Tuning a minibinder against a TnsA-like transposase subunit

The starting design is a 64-residue minibinder that lays its fourth strand alongside a strand of the target and rests its helix on the neighbouring surface. The target is a TnsA-like heteromeric transposase endonuclease subunit from Actinomycetes.

Target sequence: MAGRDQAMALDFDPSVTALASQPLWLFRENEPGKSVSHAPDYFVRRADGSVLLVDCRPENRCPARDLAKFAVTERACAEIGWSYALLGELDPVEAVNLRWLAGYGHPRCFTVEVAARLREFLAAPGLLMEGVEEVGHPIAVLPVLFRLLWRQELLGDLSGLLSDRTVVRLAVEEVR

Starting binder sequence: MKLAPFKFEEIHKKDSYLIATSYYDEKGKIRYKVILKKNGFEVRFKTYSEEEFEEFFKIFKKLL

Computed backbone of the complex, before any changes:
Amino acid sequence: MAGRDQAMALDFDPSVTALASQPLWLFRENEPGKSVSHAPDYFVRRADGSVLLVDCRPENRCPARDLAKFAVTERACAEIGWSYALLGELDPVEAVNLRWLAGYGHPRCFTVEVAARLREFLAAPGLLMEGVEEVGHPIAVLPVLFRLLWRQELLGDLSGLLSDRTVVRLAVEEVR
Amino acid sequence: MKLAPFKFEEIHKKDSYLIATSYYDEKGKIRYKVILKKNGFEVRFKTYSEEEFEEFFKIFKKLL
């Protein structure tokens, strides 16, 4: 089962520099001549040079044999020097927000001048629509704001549905 | 562009090893594999892309 929402969440994560679907196999020998293998769902490279392997499964539907396989995989990653995560489903609200924002990943609606004005106004936290209307007409400004949220150059609380009253602020951390 | 010769590198460090090699698959196409064995576990990566081969060789080499 592919975790499409989890792949989207990884693509959103600013610490992730590369994502690949099932590029490799892990093997462990149970007995001489017998090996057990698994191909994790995702191979993740992070900005700090670390590797994370990811398996995605529905939270409450994991047979015991699958749990044992994931435990062995986690141990293998630890022994090799990689991180491992077994992820369930995203929170539905976060998934809706990320799916919306991902539609603004394309640069063709990006205006450098509008982005600069948004960053200036929202250097301190402000309401989403107030920030937009301060900069210009919503039709022209909202796509730029959503792109900045997707890139996490602006930050908003995605645990609640995005709205005109979402508090948005400039990210204070250096971006590479 | 250079020919696709057989490549073979083997690196050992204590009880770990890394093998990076090219080979011809059953249809005669050049393919690459990188195999890391460390602490009783083995990771295998295979690709037809020389670029991916070089990239994963670097990644696995850092694990030695």

Every complex described here is a computed model, and every binding outcome is predicted from those models rather than measured.

Binder E42 and R44 pair through backbone hydrogen bonds with target F27 and W25. Between them, binder V43 points into a hydrophobic patch formed by target L24, L26, I80 and W82. The binder helix covers more of this patch and reaches target F43 and R45. Each candidate is made from, and compared with, the best design so far, called the reference. Mutations always refer to the binder.

What happens with R44P, E55K and I59L? Binder R44 pairs with target W25 and lies against F27, while in the helix E55 forms a salt bridge with target R45 and I59 touches target F43 and R45. Predicted binding is greatly reduced, and the candidate cannot be placed reliably. Proline lacks the backbone NH used in strand pairing, and lysine puts a positive charge near an arginine, so either could be responsible.

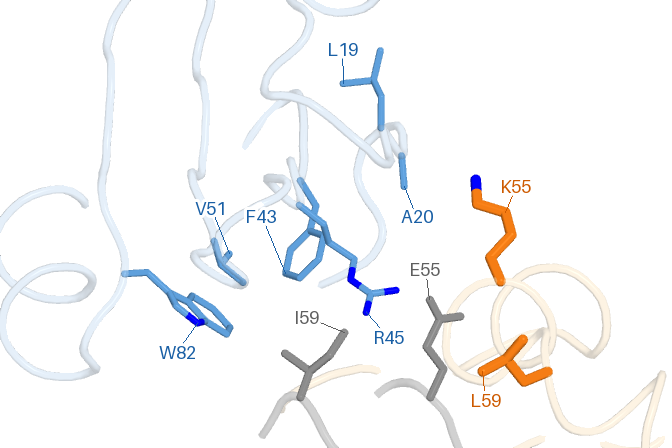
I59L and E55K are overlaid on the reference pose near target F43 and R45, with old side chains gray, new ones orange and target residues blue. In every panel, a dashed line is a polar contact in that particular model; the discussion ignores those that don't recur across predictions.

How do E42V, V43L and F60Y fare? Binder E42 pairs with target F27, V43 sits in the hydrophobic patch, and F60 meets target L24 and W82. Predicted affinity is much lower, with no dependable binding geometry. A differently branched side chain and an added hydroxyl may fit the patch poorly.

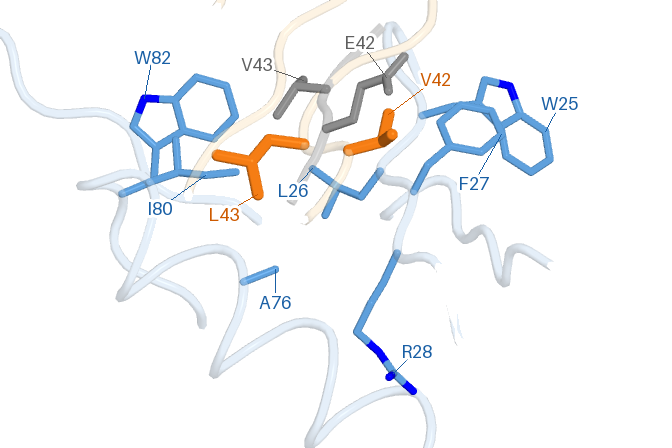
V43L and E42V are overlaid on the reference pose beside target L26, F27, I80 and W82.

What about E42A with F56M? Binder E42 holds target F27 through its backbone, and the ring of F56 rests on target F43. The pair is predicted to be very damaging, and the binder's position becomes uncertain. Alanine can still make backbone bonds but favors strands only weakly, while methionine gives up a flat aromatic face. Both may contribute.

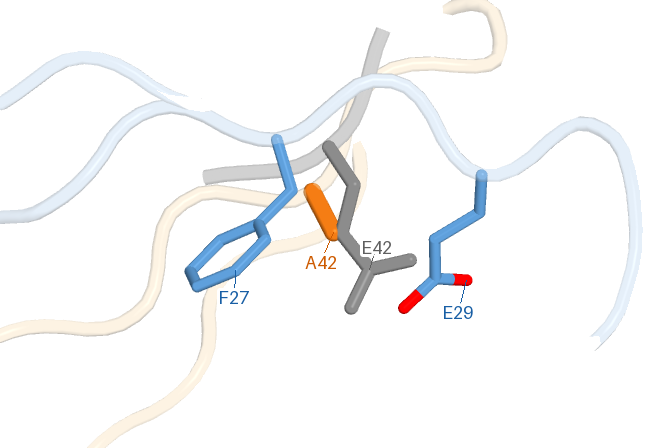
E42A is shown with target F27 and E29.

Does side-chain length matter in E42D and E55D? These keep the charges of the glutamates that pair with target F27 and bridge to target R45. Predicted affinity decreases, and no clear pose emerges. Aspartate is a poorer former of both strands and helices, and it may fall short of the arginine.

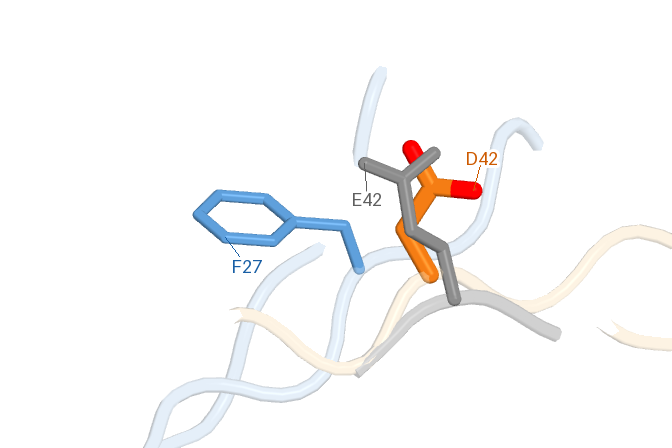
E42D is shown beside target F27.

What follows from R44Y and F45K? On the binder strand, R44 contacts target W25 and F27, and F45 leans on target P23. The combination is expected to reduce affinity sharply. The model leaves the new contacts unresolved, but a charged lysine may be ill suited to the nonpolar surface around that proline.

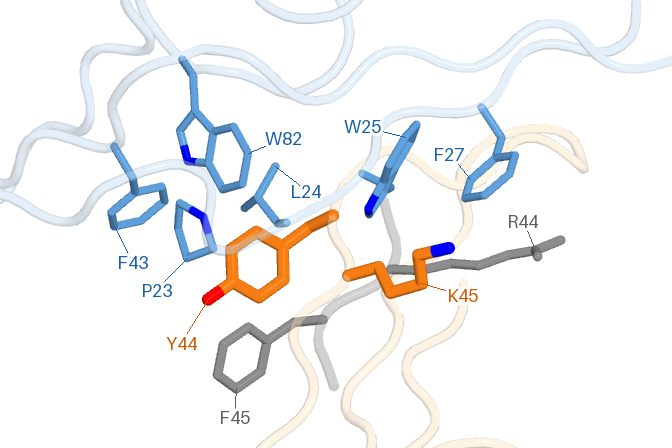
R44Y and F45K are superimposed on the reference pose near target P23, W25 and F27.

How does the interface respond to N39Y and E42W? Binder N39, in the loop before the pairing strand, hydrogen-bonds to target E79, and E42 pairs with target F27. Predicted binding is strongly reduced, without a trustworthy placement. The large rings might crowd this polar end of the interface.

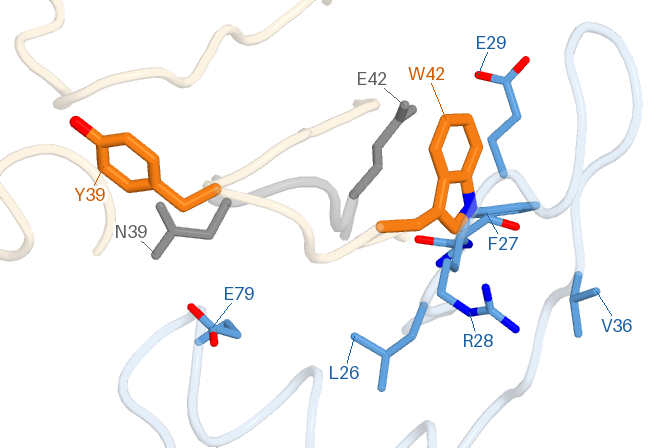
E42W and N39Y are overlaid on the reference pose near target F27, R28, E29 and E79.

What do K38R, F45V and L63I do together? Binder K38, on the third strand, only grazes target E79 and I80, F45 touches target P23, and L63 in the helix covers target I80 and W82. Predicted affinity is far lower, and the binder's placement is uncertain. Isoleucine branches close to the backbone and may suit the helix less well than leucine, though its effect is not isolated.

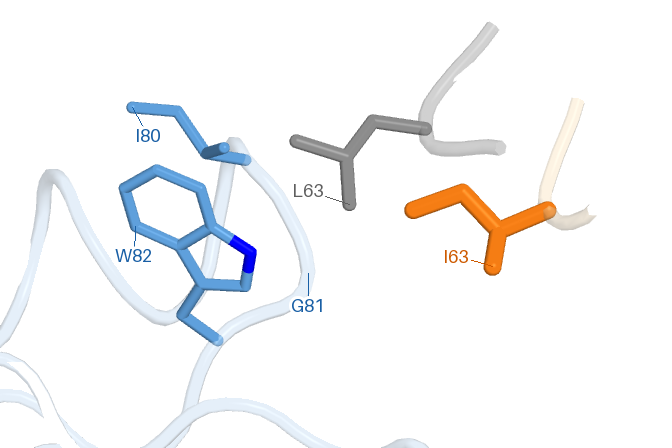
L63I is superimposed on the reference pose beside target I80, G81 and W82.

Where do N39R and F41D lead? Binder N39 bonds to target E79, and F41 lies among target R28, R75, A76 and E79. The mutations are predicted to be highly damaging, leaving no reliable pose. Trading a ring for a small acid probably removes useful packing and may repel target E79.

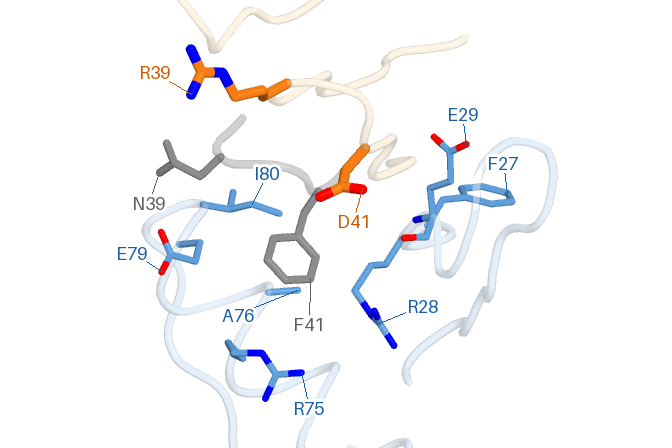
F41D and N39R are overlaid on the reference pose among target R28, R75, A76 and E79.

And if N39D is paired with F56M? The binder's asparagine hydrogen-bonds to target E79, and its phenylalanine touches target F43. Predicted binding is reduced, with the arrangement of the complex in doubt. Aspartate loses the amide's hydrogen-bond donor and would face another acid, although the missing ring could matter as much.

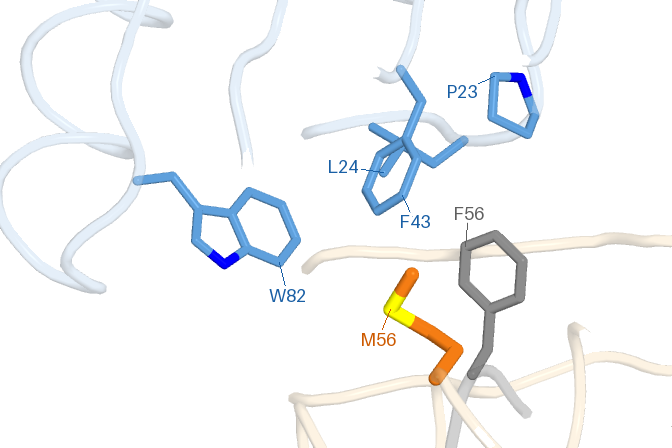
F56M is shown with target P23, L24, F43 and W82.

What is the effect of E55D and F56P? These neighbours in the binder helix contact target R45 and F43, respectively. Predicted affinity decreases steeply, and the model finds no convincing placement. Proline probably distorts the helix as well as removing an aromatic contact.

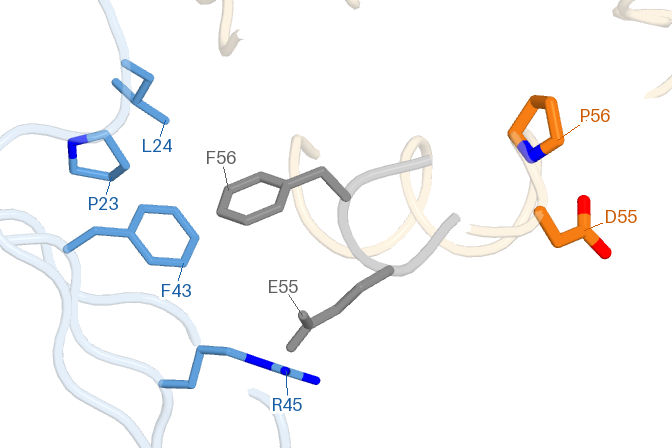
F56P and E55D are superimposed on the reference pose near target F43 and R45.

How do G40T and F45T fare? Binder G40, in the loop, only brushes target R28, while F45 rests on target P23. Predicted binding is greatly improved, and this candidate replaces the starting design as the reference.

Binder T40 now hydrogen-bonds to target E79, which binder N39 releases. T45 makes only glancing contact with target P23, L24 and W25, but farther along, the backbone of binder K46 pairs with target P23, and binder Y48 also bonds to that proline's backbone. A small, strand-favoring threonine may let the strands close over a longer stretch, though the gain cannot be assigned to either mutation alone.

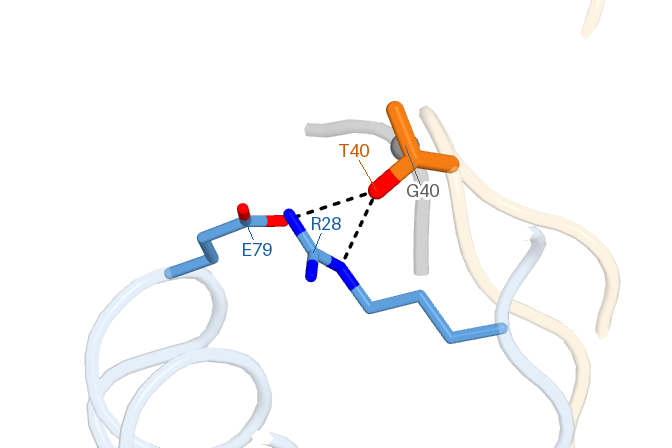
G40T is shown with target R28 and E79.

What happens when F41I and I59T are added? In the new reference, binder F41 touches target I80, and I59 lies against target F43 and R45. Predicted affinity is much lower, and the contacts cannot be read reliably. Threonine is smaller, more polar and less suited to a helix, so it may cover that surface poorly.

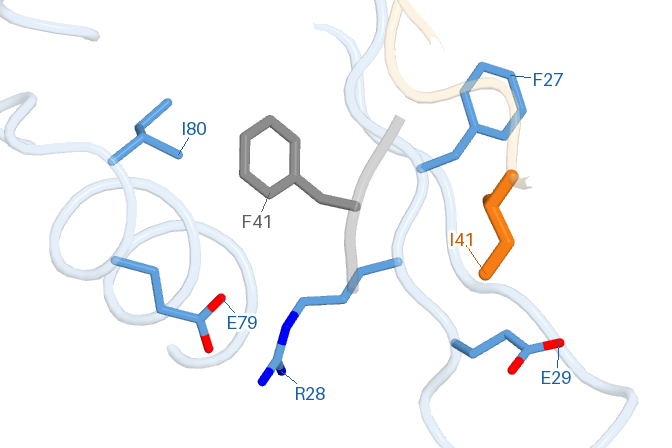
F41I is overlaid on the reference pose near target R28, E79 and I80.

What if F41I comes with F56M instead? Binder F41 meets target I80, and F56 spans target A20, P23 and F43. This pair is expected to reduce affinity. Binder I41 reaches target R28, A76, E79 and I80, but M56 keeps only target F43. Binder K38 and V43 gain some packing, while in the helix F60 loses target L24 and L63 loses target I80. A looser helix may outweigh the gains along the strands.

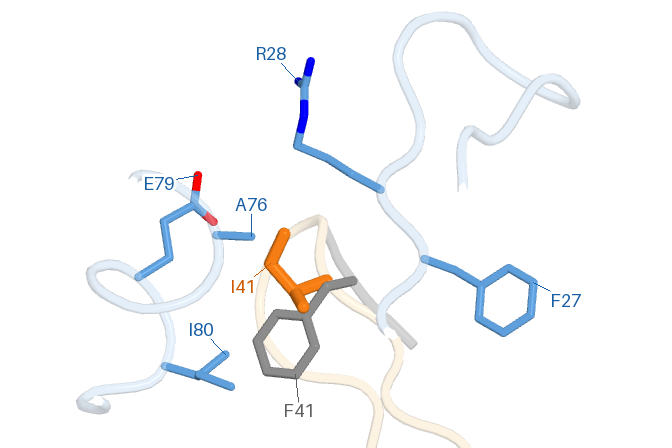
F41I is shown among target R28, A76, E79 and I80.

What comes of F41L, V43I and K46T? Binder F41 touches target I80, V43 touches target L24, and K46 pairs with target P23 while lying against W25. Predicted affinity increases, and this candidate becomes the reference, carrying G40T and F45T with it.

Binder L41 now fits against target L26, A76 and I80, I43 reaches target L24, L26 and W82, and T45 settles on target L24. Binder T46 scarcely meets target P23, and the hydrogen bonds from positions 46 and 48 are gone. Fuller packing of the hydrophobic patch plausibly more than repays that loss, but the mutations' separate shares are unknown.

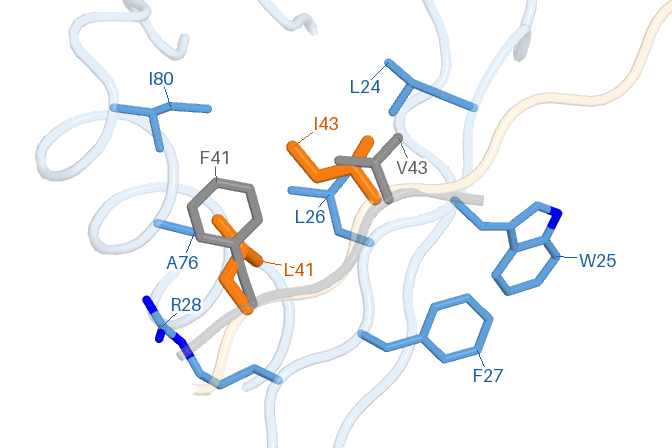
F41L and V43I are shown with target L24, L26, A76 and I80.

How does this reference take L41I, F56M and I59T? Binder L41 contacts target L26, A76 and I80, F56 contacts target P23 and F43, and I59 contacts target F43 and R45. The set is predicted to be severely damaging, with no settled pose. Each new residue has already appeared in a candidate with lower predicted affinity, and together they may disturb both strand and helix packing.

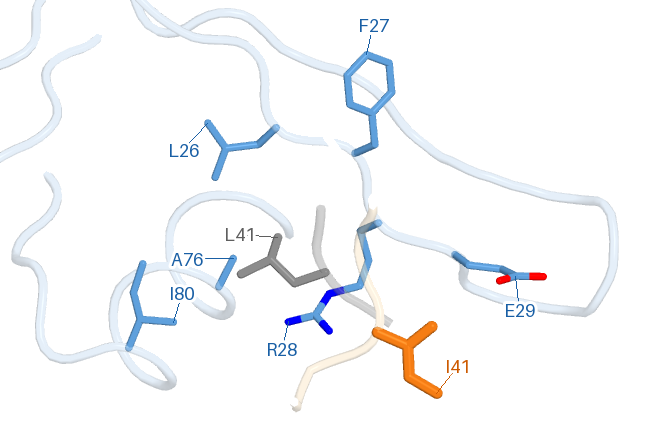
L41I is superimposed on the reference pose beside target L26, A76 and I80.

What about I43L, R44N and L63F? Binder I43 and L63 share the patch around target W82, and R44 pairs with target W25 and leans on F27. Predicted binding is greatly reduced, and the binder's placement is unclear. Leucine and asparagine favor strands less than the residues they replace, and phenylalanine may crowd the patch.

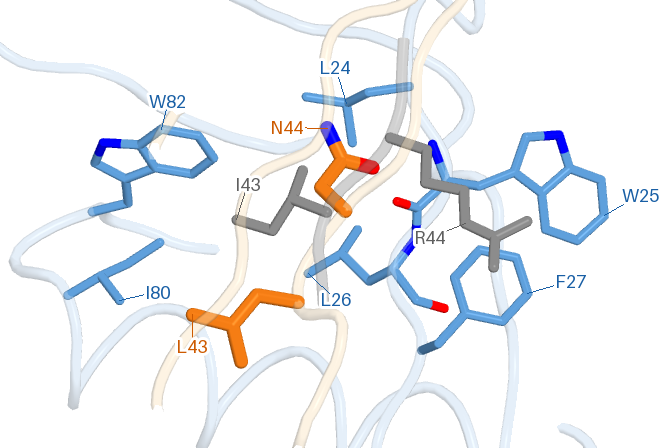
I43L and R44N are overlaid on the reference pose near target L24, W25, F27 and W82.

What do T40F and T45Y bring? In this reference, binder T40 hydrogen-bonds to target R28 and pairs with the backbone of target E29, while T45 touches target L24. Predicted affinity is lower. Binder F40 keeps the backbone pairing but loses the bond to target R28. Binder Y45 covers target P23 and L24, while F56 loses its contact with that proline. The missing hydrogen bond and competition between the rings are both plausible causes.

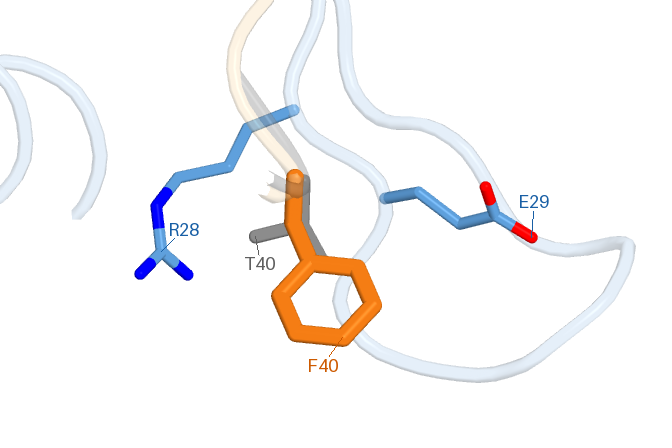
T40F is shown beside target R28 and E29.

Where do L41D and E42D lead? On the pairing strand, binder L41 sits against target L26, A76 and I80, and E42 bonds to the backbone of target F27. Predicted affinity decreases sharply, with no reliable pose. A charge probably fits this nonpolar site poorly, and adjacent aspartates may also weaken the strand.

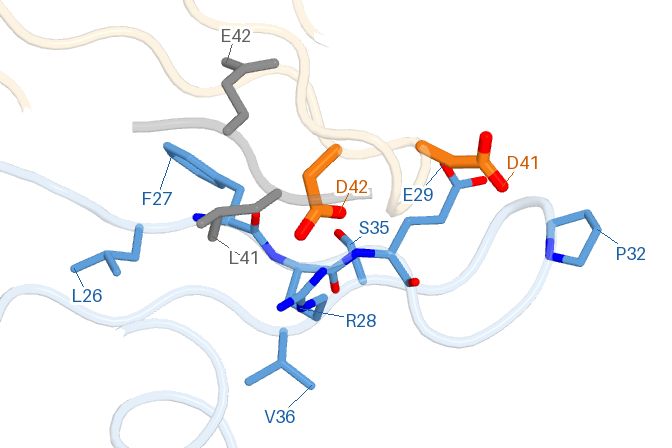
L41D and E42D are overlaid on the reference pose near target L26, F27 and R28.

How does the helix respond to F56L and I59Q? Binder F56 rests on target P23 and F43, and I59 on target F43 and R45. Predicted binding is reduced. Binder L56 retains only target F43 and Q59 only target R45, which suggests that the aromatic ring and the nonpolar isoleucine cover this surface more completely.

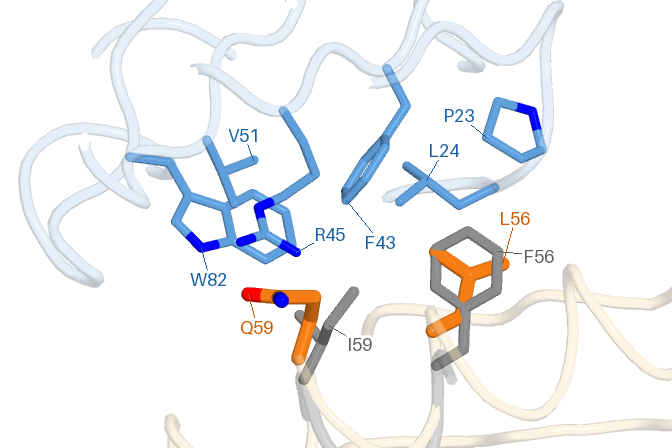
I59Q and F56L are shown with target P23, F43 and R45.

The best design overall is the reference carrying G40T, F41L, V43I, F45T and K46T. Its predicted affinity is much higher than that of the starting design, and its interface is modelled with confidence.

Best binder sequence: MKLAPFKFEEIHKKDSYLIATSYYDEKGKIRYKVILKKNTLEIRTTTYSEEEFEEFFKIFKKLL

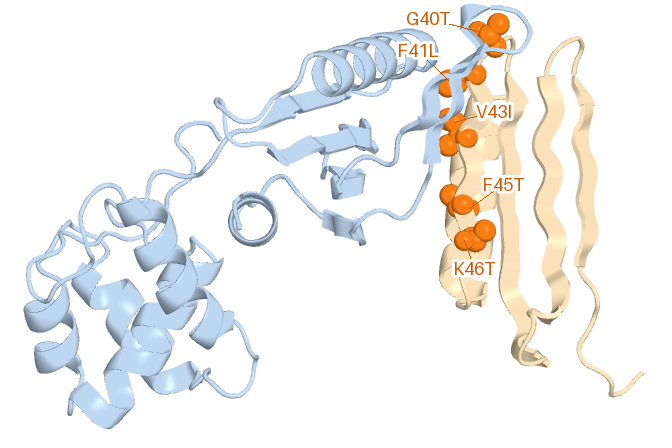
The whole complex is shown with the target pale blue, the binder pale orange and the side chains that differ from the start as orange spheres.

For this target, the predictions favor a binder strand whose backbone at positions 40, 42 and 44 pairs with target E29, F27 and W25. They favor threonine at 40 for a hydrogen bond to target R28, leucine at 41 and isoleucine at 43 to fill the hydrophobic patch, and a compact threonine at 45 against target L24. They also favor keeping binder E42 and R44, since every candidate changing them has lower predicted affinity, though always alongside other mutations.

On the binder helix, the predictions favor glutamate at 55 to reach target R45, phenylalanine at 56 and isoleucine at 59 over target F43, and the nonpolar F60 and L63 around target W82. They argue against proline in the strand or helix, an acid at 41, a positive or shortened side chain at 55, loss of the ring at 56, polar residues at 59, and bulky rings at 40 and 45 together.